Reading an antibody interface with bleomycin resistance protein

The target is a bleomycin resistance protein from the Terrabacteria group: MTFLAATPALPVRDVARAVAFYRERLGFESPHVDPGFAVMRRDRVEIHLWEANNPSCPGAEPFLAGSASCRVRVTGLPQLYAEFQAQGVVHPNGALAGRPWGVDDFTILDIDGNAIGFDAPTGADS

The starting binder is an antibody Fv, made of heavy-chain and light-chain variable domains: VH: QVQLVQSGAEVKKPGASVKVSCKASGYTRTLLYIHWVRQAPGQGLEWMGRINLASGRTKYAPRLQDRVTMTRDTSTSTVYMELSSLRSEDTAVYYCARLEFEEPDYWGQGTTVTVSS VL: DVVMTQSPLSLPVTLGQPASISCKSSQSLQLSGGSTFLNWFQQRPGQSPRRLIYWASDRDSGVPDRFSGSGSGTDFTLKISRVEAEDVGVYYCMQSLQDPYTFGQGTRLEIK

This is the structural model for those sequences.
């Protein structure tokens, strides 16, 4: 038995608006979009979006939207940072910086406040 | 003054190719997607596809994917749409557009492509 | 592909009177309780298109409040409360739920 990957599932208030945000600000494609759920893909990375705020659906929990985070390892980190900075999505405290343990990273916020960190080893061919 | 400026009109013979340019200027934020939409004379609008200006990734309408190629030049903030194996049915005005939700849309002025024998 | 069907295709209207344009999609454009992937565009004679409405009912910046959108699921309506001379042109609905994005056939609005 071999684990192959982990797929983040991020809670959002409105799947349609989140899909539009991930397409237009973060450059994802949306190969699958259903009521209350979407698959977002960019390169080899897949992120799932699920509706946390549906007042018509018993058990919906609006406080969960925006409550999650994930991290994505990338190449070309400085160029990606410039792309997302130009989109205005970089977390106020998440600017590109080096870390003592040998990575550079930055953090963005999605439309509902889920945090996505992007990192690469310091000095990697980005 | 945000704008999308397209290249000039083209006249082509059937079987040829055409390449239309779209230059973005006046933007304070890097455009992520530029869409291409065409309109045959007296007809409606047809979405042709989109390109990410930063990465160069594309998505094409299935009806056109065998004949359309979109590219970009990041140094000049310009995207290109090339349509090959032209037919008389490809006679149209070709538009580039920025179509983001919750942001103003912007359209190029249109480029007339005429395909005639 | 999602098929978008508009009616009427030709709409003569008296100045100052209301106008209503219908758009129907071959599948739902609304996700569970949320926003709807439906847009309305105006194209004045000789000009590029201009978006009026997104999310079925949200007006773009600078669009007069006499324009309003409504509807959900598969049935959508664009209304003009009082038609003005500058409203002459062709109106298109468009879905952006899935690729390829698709437009309705267009509704030509004229002053009679």
């Amino acid at each position: 038995m071999t684990f192959l990957a982990a797929t983040p599932a991020l809670p959002v208030r409105d799947v349609a608006r989140a899909v539009a945000f991930y397409r237009e600000r973060l450059g994802f494609e949306s190969p699958h979009v259903d009521p209350g759920f979407a698959v977002m893909r960019r390169d080899r990375v897949e992120i799932h979006l699920w509706e946390a705020n549906n007042p018509s659906c018993p058990g919906a929990e609006p406080f969960l939207a925006g409550s999650a985070s994930c991290r994505v390892r990338v190449t070309g980190l400085p160029q990606l940072y410039a792309e997302f900075q130009a989109q205005g999505v970089v977390h106020p405290n998440g600017a590109l910086a080096g870390r003592p343990w040998g990575v550079d990273d930055f953090t963005i916020l999605d439309i509902d406040g889920n945090a996505i960190g992007f990192d690469a080893p310091t000095g990697a061919d980005s | 003054q945000v704008q999308l400026v397209q290249s000039g009109a083209e006249v082509k013979k059937p079987g040829a190719s055409v390449k239309v340019s779209c230059k973005a200027s006046g933007y304070t934020r890097t455009l992520l997607y530029i869409h291409w939409v065409r309109q045959a004379p007296g007809q409606g609008l047809e979405w042709m596809g989109r390109i990410n200006l930063a990465s160069g990734r594309t998505k094409y309408a299935p009806r056109l994917q065998d004949r359309v190629t979109m590219t970009r030049d990041t140094s000049t903030s310009t995207v290109y749409m090339e349509l090959s194996s032209l037919r008389s049915e490809d006679t149209a005005v070709y538009y580039c557009a920025r179509l983001e939700f919750e942001e103003p849309d912007y359209w190029g002025q249109g480029t007339t492509v005429t395909v005639s024998s | 592909d999602v098929v978008m069907t508009q009616s009427p295709l030709s709409l003569p209207v008296t100045l100052g009177q209301p106008a209503s344009i219908s758009c129907k999609s071959s599948q739902s454009l609304q996700l569970s309780g949320g926003s709807t992937f439906l847009n309305w565009f105006q194209q004045r004679p000789g000009q590029s298109p201009r978006r009026l409405i997104y999310w079925a009912s949200d007006r773009d910046s600078g669009v007069p409040d006499r324009f309003s959108g409504s509807g959900s699921g598969t049935d959508f309506t664009l209304k003009i409360s009082r038609v003005e001379a500058e409203d002459v042109g062709v109106y298109y609905c468009m879905q952006s739920l899935q690729d390829p994005y698709t437009f309705g056939q267009g509704t030509r609005l004229e002053i009679k």

The site combines a helical stretch of the target from V15 to R25, the loop and strand residues that follow it, and another helical patch from E83 to Q87. Charged side chains such as D14, R17, E24, R25 and E29 lie among the nonpolar A16, V19, A20 and V33. At the start, the light chain covers most of this nonpolar surface, while the heavy chain reaches across E24 and R25 toward Q87. Residues are numbered sequentially along each chain, without a standard antibody scheme.

All the structures and binding outcomes here are computed predictions, and none has been measured. Each design is made from the best one so far, called the template, and is compared with it.

Does the design with heavy-chain L32Y and N52T lose affinity for the target?

Result: Yes, it is predicted to lose affinity. In the template, heavy-chain L32 in CDR-H1 rests against target E24, R25 and E83, while heavy-chain N52 in CDR-H2 only grazes target G27. The variant has no reliable modelled pose. Tyrosine may be too bulky for the leucine's space, but the effects of the two substitutions cannot be separated. Neither is kept.

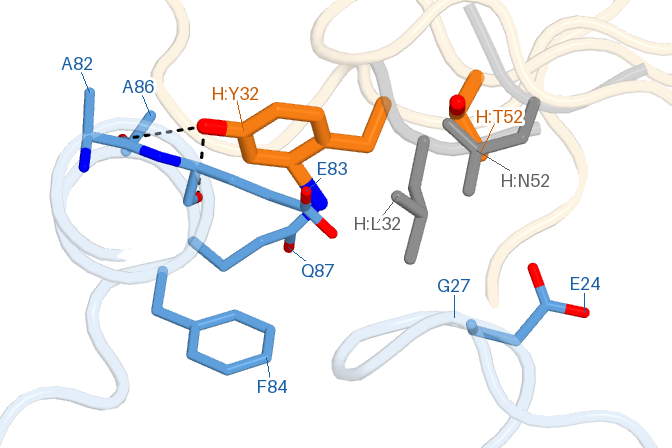
Heavy-chain L32Y and N52T, with old side chains in gray, new ones in orange, and target residues including E24, G27, E83 and Q87 in blue. Dashes in these pictures mark polar contacts in a single prediction; the description keeps to bonds found in a majority of the models.

Is light-chain F37L likely to strengthen binding?

Result: No, it is expected to weaken it. Light-chain F37 in CDR-L1 lays its ring against target A16 and V19. Leucine is also hydrophobic, but it lacks that broad face and may cover these small side chains less well. This is an inference, since the variant cannot be placed on the target with confidence.

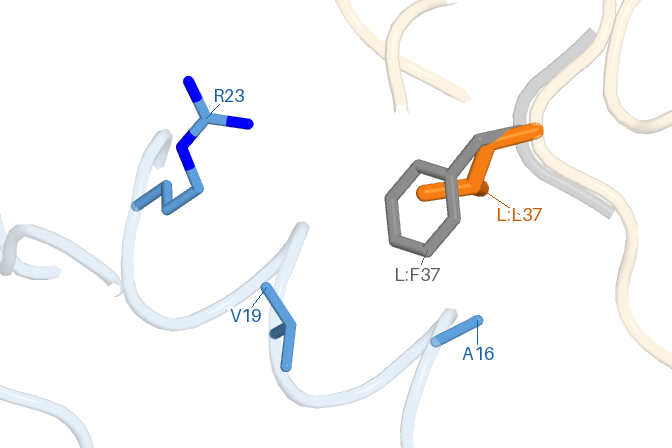
Light-chain F37L beside target A16, V19 and R23.

If the light-chain F37V design were built, would it beat the template at binding the target?

Result: Probably not; it is predicted to fall short. Valine is shorter still and branches close to the backbone, so it would have trouble reaching target A16 and V19. Its pose is uncertain, but taken with leucine it suggests that hydrophobicity alone is not enough here. The phenylalanine stays.

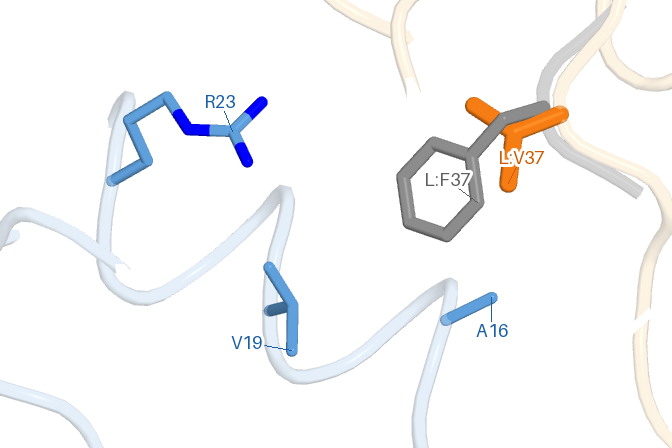
Light-chain F37V with target A16, V19 and R23.

Where does the light-chain S32Y design land relative to the template?

Result: Below it in predicted binding. Light-chain S32 in CDR-L1 sits against P35 in a target loop. Aromatic rings often pack well on proline, yet no dependable complex emerges with tyrosine. The serine's small size may matter to how the loops meet.

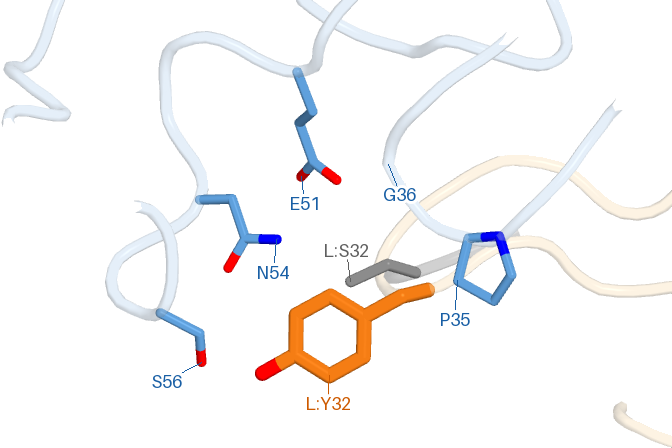
Light-chain S32Y near target P35, G36, E51, N54 and S56.

Does light-chain S32V hurt or help binding to the target?

Result: It hurts, according to the prediction. Valine offers target P35 a compact nonpolar partner, but it removes the serine's hydroxyl and adds a branch. The variant's contacts are unresolved, so it is unclear which change matters.

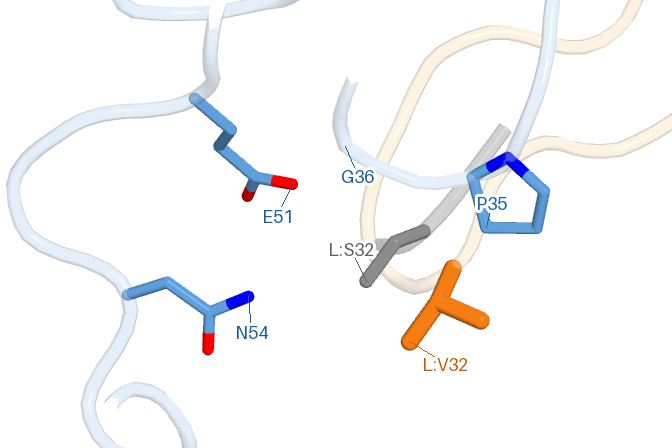
Light-chain S32V near target P35, G36, E51 and N54.

True or false: relative to the template, would light-chain S32T with light-chain D99N favor binding?

Result: False; the pair is computed to disfavor it. Threonine retains a hydroxyl at the position next to target P35. Light-chain D99 in CDR-L3 lies close to target E29, so a neutral asparagine should relieve repulsion between the acids. No trustworthy pose shows why the pair does worse, and either substitution could be responsible. The starting design remains the template.

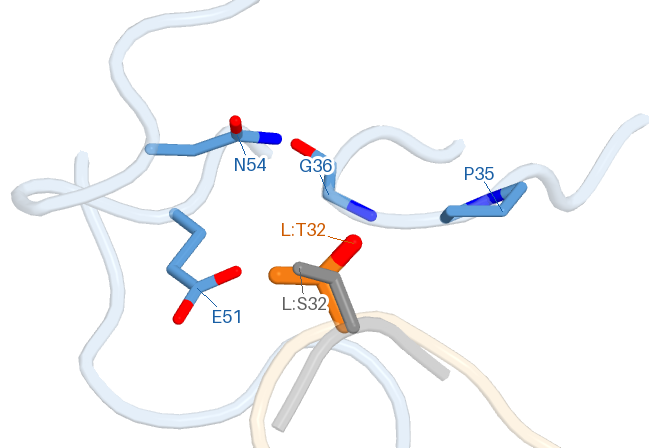
Light-chain S32T with target P35, G36, E51 and N54.

Does the heavy-chain E102Q design lose affinity for the target?

Result: Yes, its predicted affinity falls. Heavy-chain E102 in CDR-H3 forms a salt bridge with target R17. Glutamine has nearly the same shape but no charge, which makes lost attraction the simplest explanation, although the variant's own pose is in doubt.

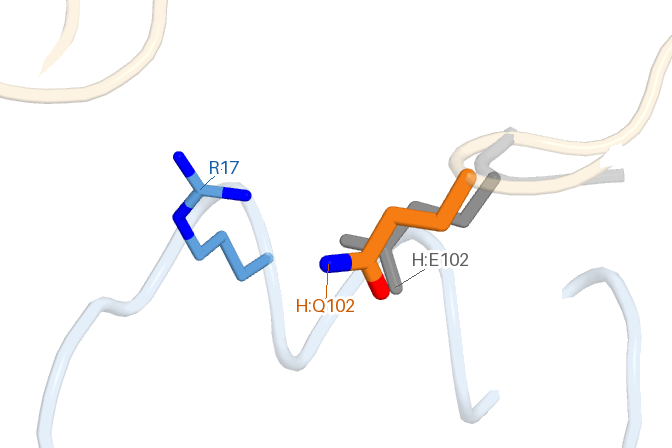
Heavy-chain E102Q and target R17.

Is light-chain S35Y likely to strengthen binding?

Result: No, the prediction is for weaker binding. Light-chain S35 in CDR-L1 hydrogen bonds to target D14 and R17 and rests against R17, while its backbone also bonds to D14. Tyrosine carries its hydroxyl much farther out, which may upset that arrangement in this template. The variant cannot be positioned reliably, and the template is unchanged.

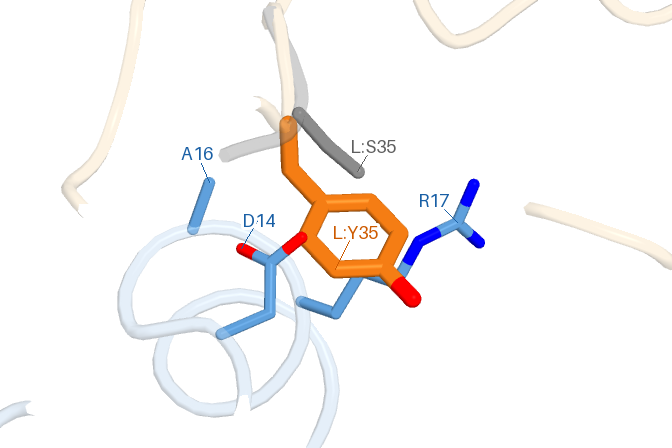
Light-chain S35Y, laid onto the template's pose, with target D14, A16 and R17.

Assuming the light-chain S35I design were built, would it bind better than the template?

Result: Probably not; it falls short in the computed ranking. An isoleucine side chain cannot hydrogen bond to target D14 or R17, and it may offer too little in return. There is no credible pose to confirm this.

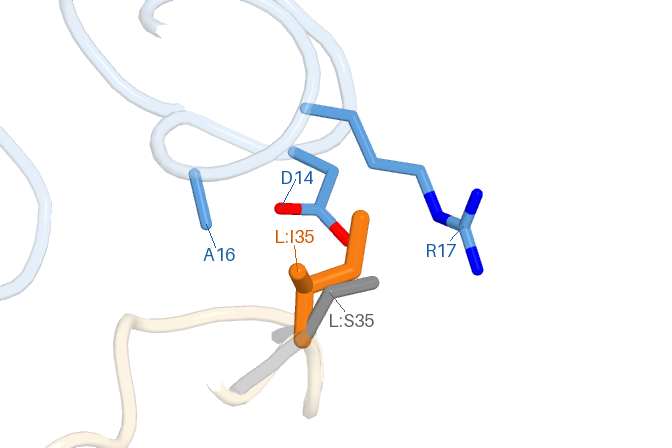
Light-chain S35I, laid onto the template's pose, with target D14, A16 and R17.

Where does the light-chain Q98Y design land relative to the template?

Result: Above it in predicted binding. Light-chain Q98 in CDR-L3 only brushes target R23, whereas the tyrosine packs against target V33. The gain plausibly comes from putting a ring on that nonpolar strand residue.

Contacts in CDR-L1 shift as well. Light-chain L31 and S32 stop packing against target P35; L31 now meets target D34, and S32 gains a hydrogen bond to the backbone of target V15. Light-chain S35 loses its backbone bond to target D14. This design becomes the template.

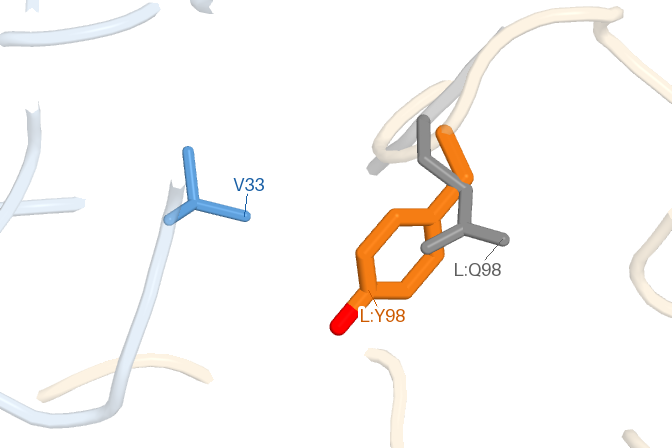
Light-chain Q98Y and target V33.

Do heavy-chain R29L and S55I together hurt or help binding?

Result: They hurt, and the predicted loss is large. Heavy-chain R29 in CDR-H1 is near the like charge of target R25, but it also lies against target A86 and Q87 and hydrogen bonds to Q87. Leucine would remove the side chain's hydrogen bonding along with the repulsion. Heavy-chain S55 in CDR-H2 has only glancing contact with target R42, an unpromising partner for isoleucine. With no convincing pose and neither substitution tested alone, the blame cannot be assigned. Both are dropped.

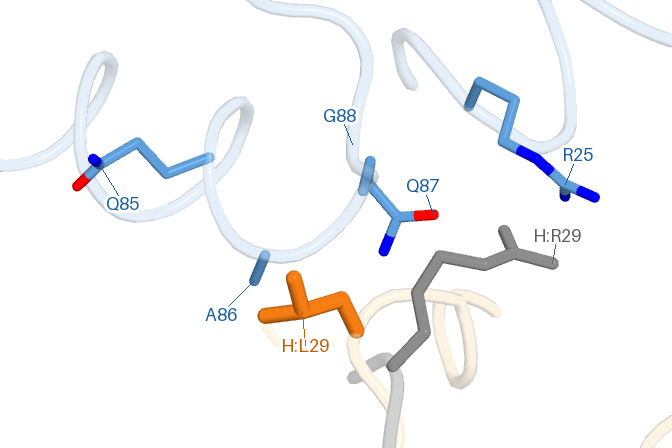
Heavy-chain R29L, laid onto the template's pose, with target residues including R25, A86 and Q87.

True or false: relative to the template, would heavy-chain E100R favor binding?

Result: True, as modelled. Heavy-chain E100 in CDR-H3 presses against target E24, placing acid beside acid. Arginine keeps that packing, extends it to target R25 and hydrogen bonds to target Q87. It has a like-charged neighbor of its own in R25, but the better match to E24 and the added contacts appear to outweigh that.

Elsewhere, heavy-chain R29 is no longer close to target R25 or packed against Q87, heavy-chain Y33 loses its packing with target R23, and heavy-chain R57 comes near the like charge of target R42. The template now carries heavy-chain E100R and light-chain Q98Y.

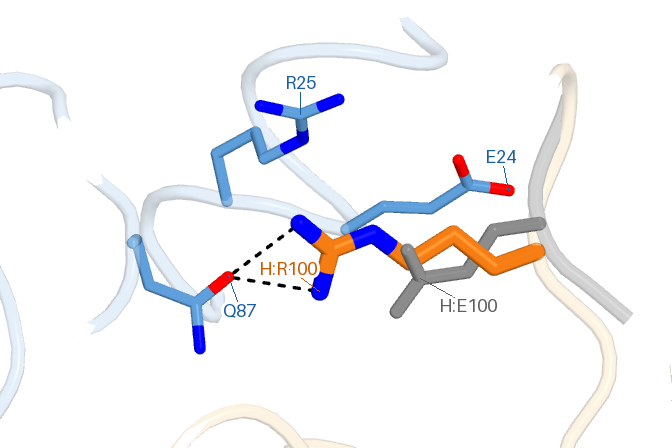
Heavy-chain E100R with target E24, R25 and Q87.

Does the light-chain S32R design lose affinity for the target?

Result: Yes, a loss is predicted. In the current template, light-chain S32 only skims target D14, V15, A16 and E51. Arginine packs against target P35 and N54, and its backbone hydrogen bonds to that of P35. These added contacts do not explain the poorer outcome, a reminder that touching more of the target need not help. The serine is retained.

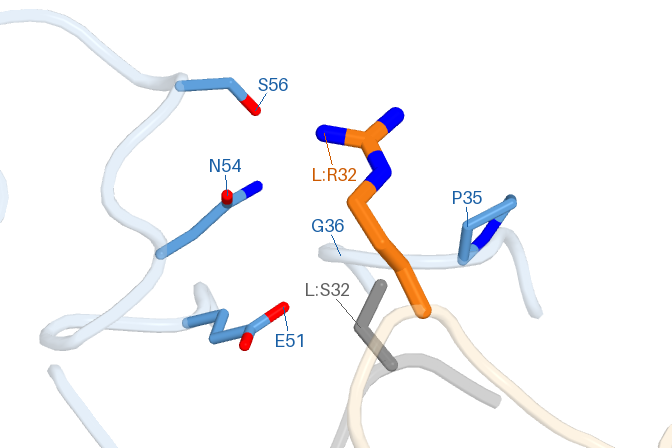
Light-chain S32R near target P35, G36, E51, N54 and S56.

Is heavy-chain T30N combined with light-chain S35Y likely to strengthen binding?

Result: Yes, stronger binding is predicted, and both substitutions are kept. Heavy-chain N30 in CDR-H1 preserves the backbone hydrogen bond that threonine makes to target Q87. Light-chain Y35 trades the serine's hydrogen bonds to target D14 and R17 for packing against the same residues, and a ring can lie favorably along an arginine. Heavy-chain R100 also gains a hydrogen bond to the backbone of target E24.

Light-chain S35Y alone does worse in the starting design. The difference here could come from heavy-chain T30N, from the substitutions already in the template, or from both, so the credit belongs to the pair in this setting.

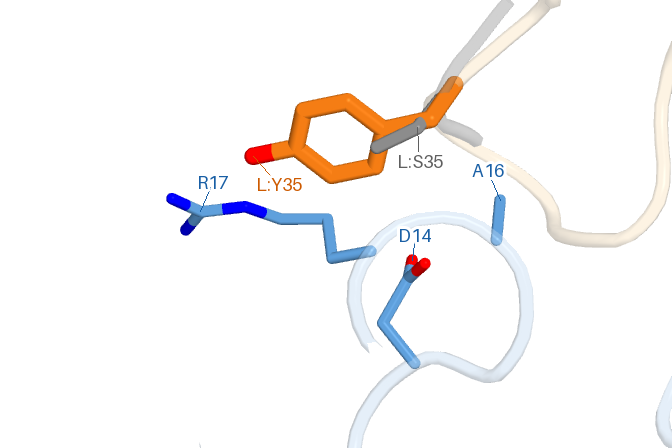
Light-chain S35Y with target D14, A16 and R17.

The best design overall carries heavy-chain T30N and E100R with light-chain S35Y and Q98Y. It ranks far above the start in predicted binding, and its interface is modelled with confidence.

Its sequence is: VH: QVQLVQSGAEVKKPGASVKVSCKASGYTRNLLYIHWVRQAPGQGLEWMGRINLASGRTKYAPRLQDRVTMTRDTSTSTVYMELSSLRSEDTAVYYCARLRFEEPDYWGQGTTVTVSS VL: DVVMTQSPLSLPVTLGQPASISCKSSQSLQLSGGYTFLNWFQQRPGQSPRRLIYWASDRDSGVPDRFSGSGSGTDFTLKISRVEAEDVGVYYCMQSLYDPYTFGQGTRLEIK

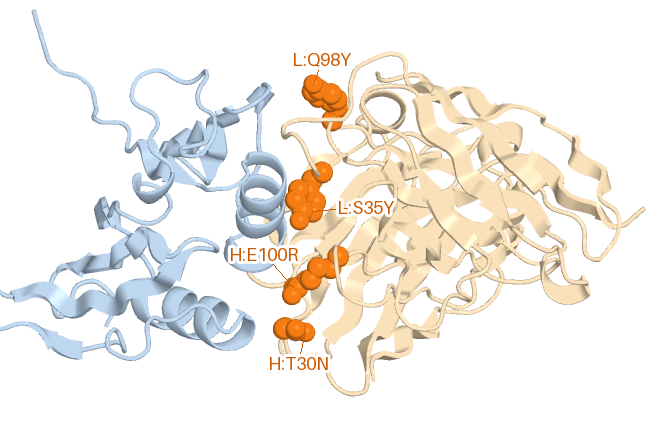
The whole final complex, with the target in pale blue, the binder in pale orange, and side chains that differ from the start as orange spheres.

Against this target, the predictions favor aromatic and nonpolar cover for the hydrophobic surface. Light-chain F37 and W55 and heavy-chain F101 share target A16, V19 and A20, while light-chain L31, L97 and Y98 gather at target V33. Around them, the favored design matches charges: heavy-chain E102 and E103 pair with target R17 and R25, heavy-chain R50 and R57 pair with target E29 and D43, and heavy-chain R100 lies against target E24. Backbone hydrogen bonds tie light-chain S96 and L97 to target R23, and heavy-chain N30 to target Q87. Many of these positions are never varied, so their roles rest on modelled contacts alone.

The predictions also favor a small serine at light-chain 32, which hydrogen bonds to target D14 in the final complex. They support tyrosine at light-chain 35 only in the company of the other retained substitutions. They argue against swapping light-chain F37 for a smaller aliphatic residue, neutralizing heavy-chain E102, leaving an acid at heavy-chain 100, or making heavy-chain 29 and 55 hydrophobic together.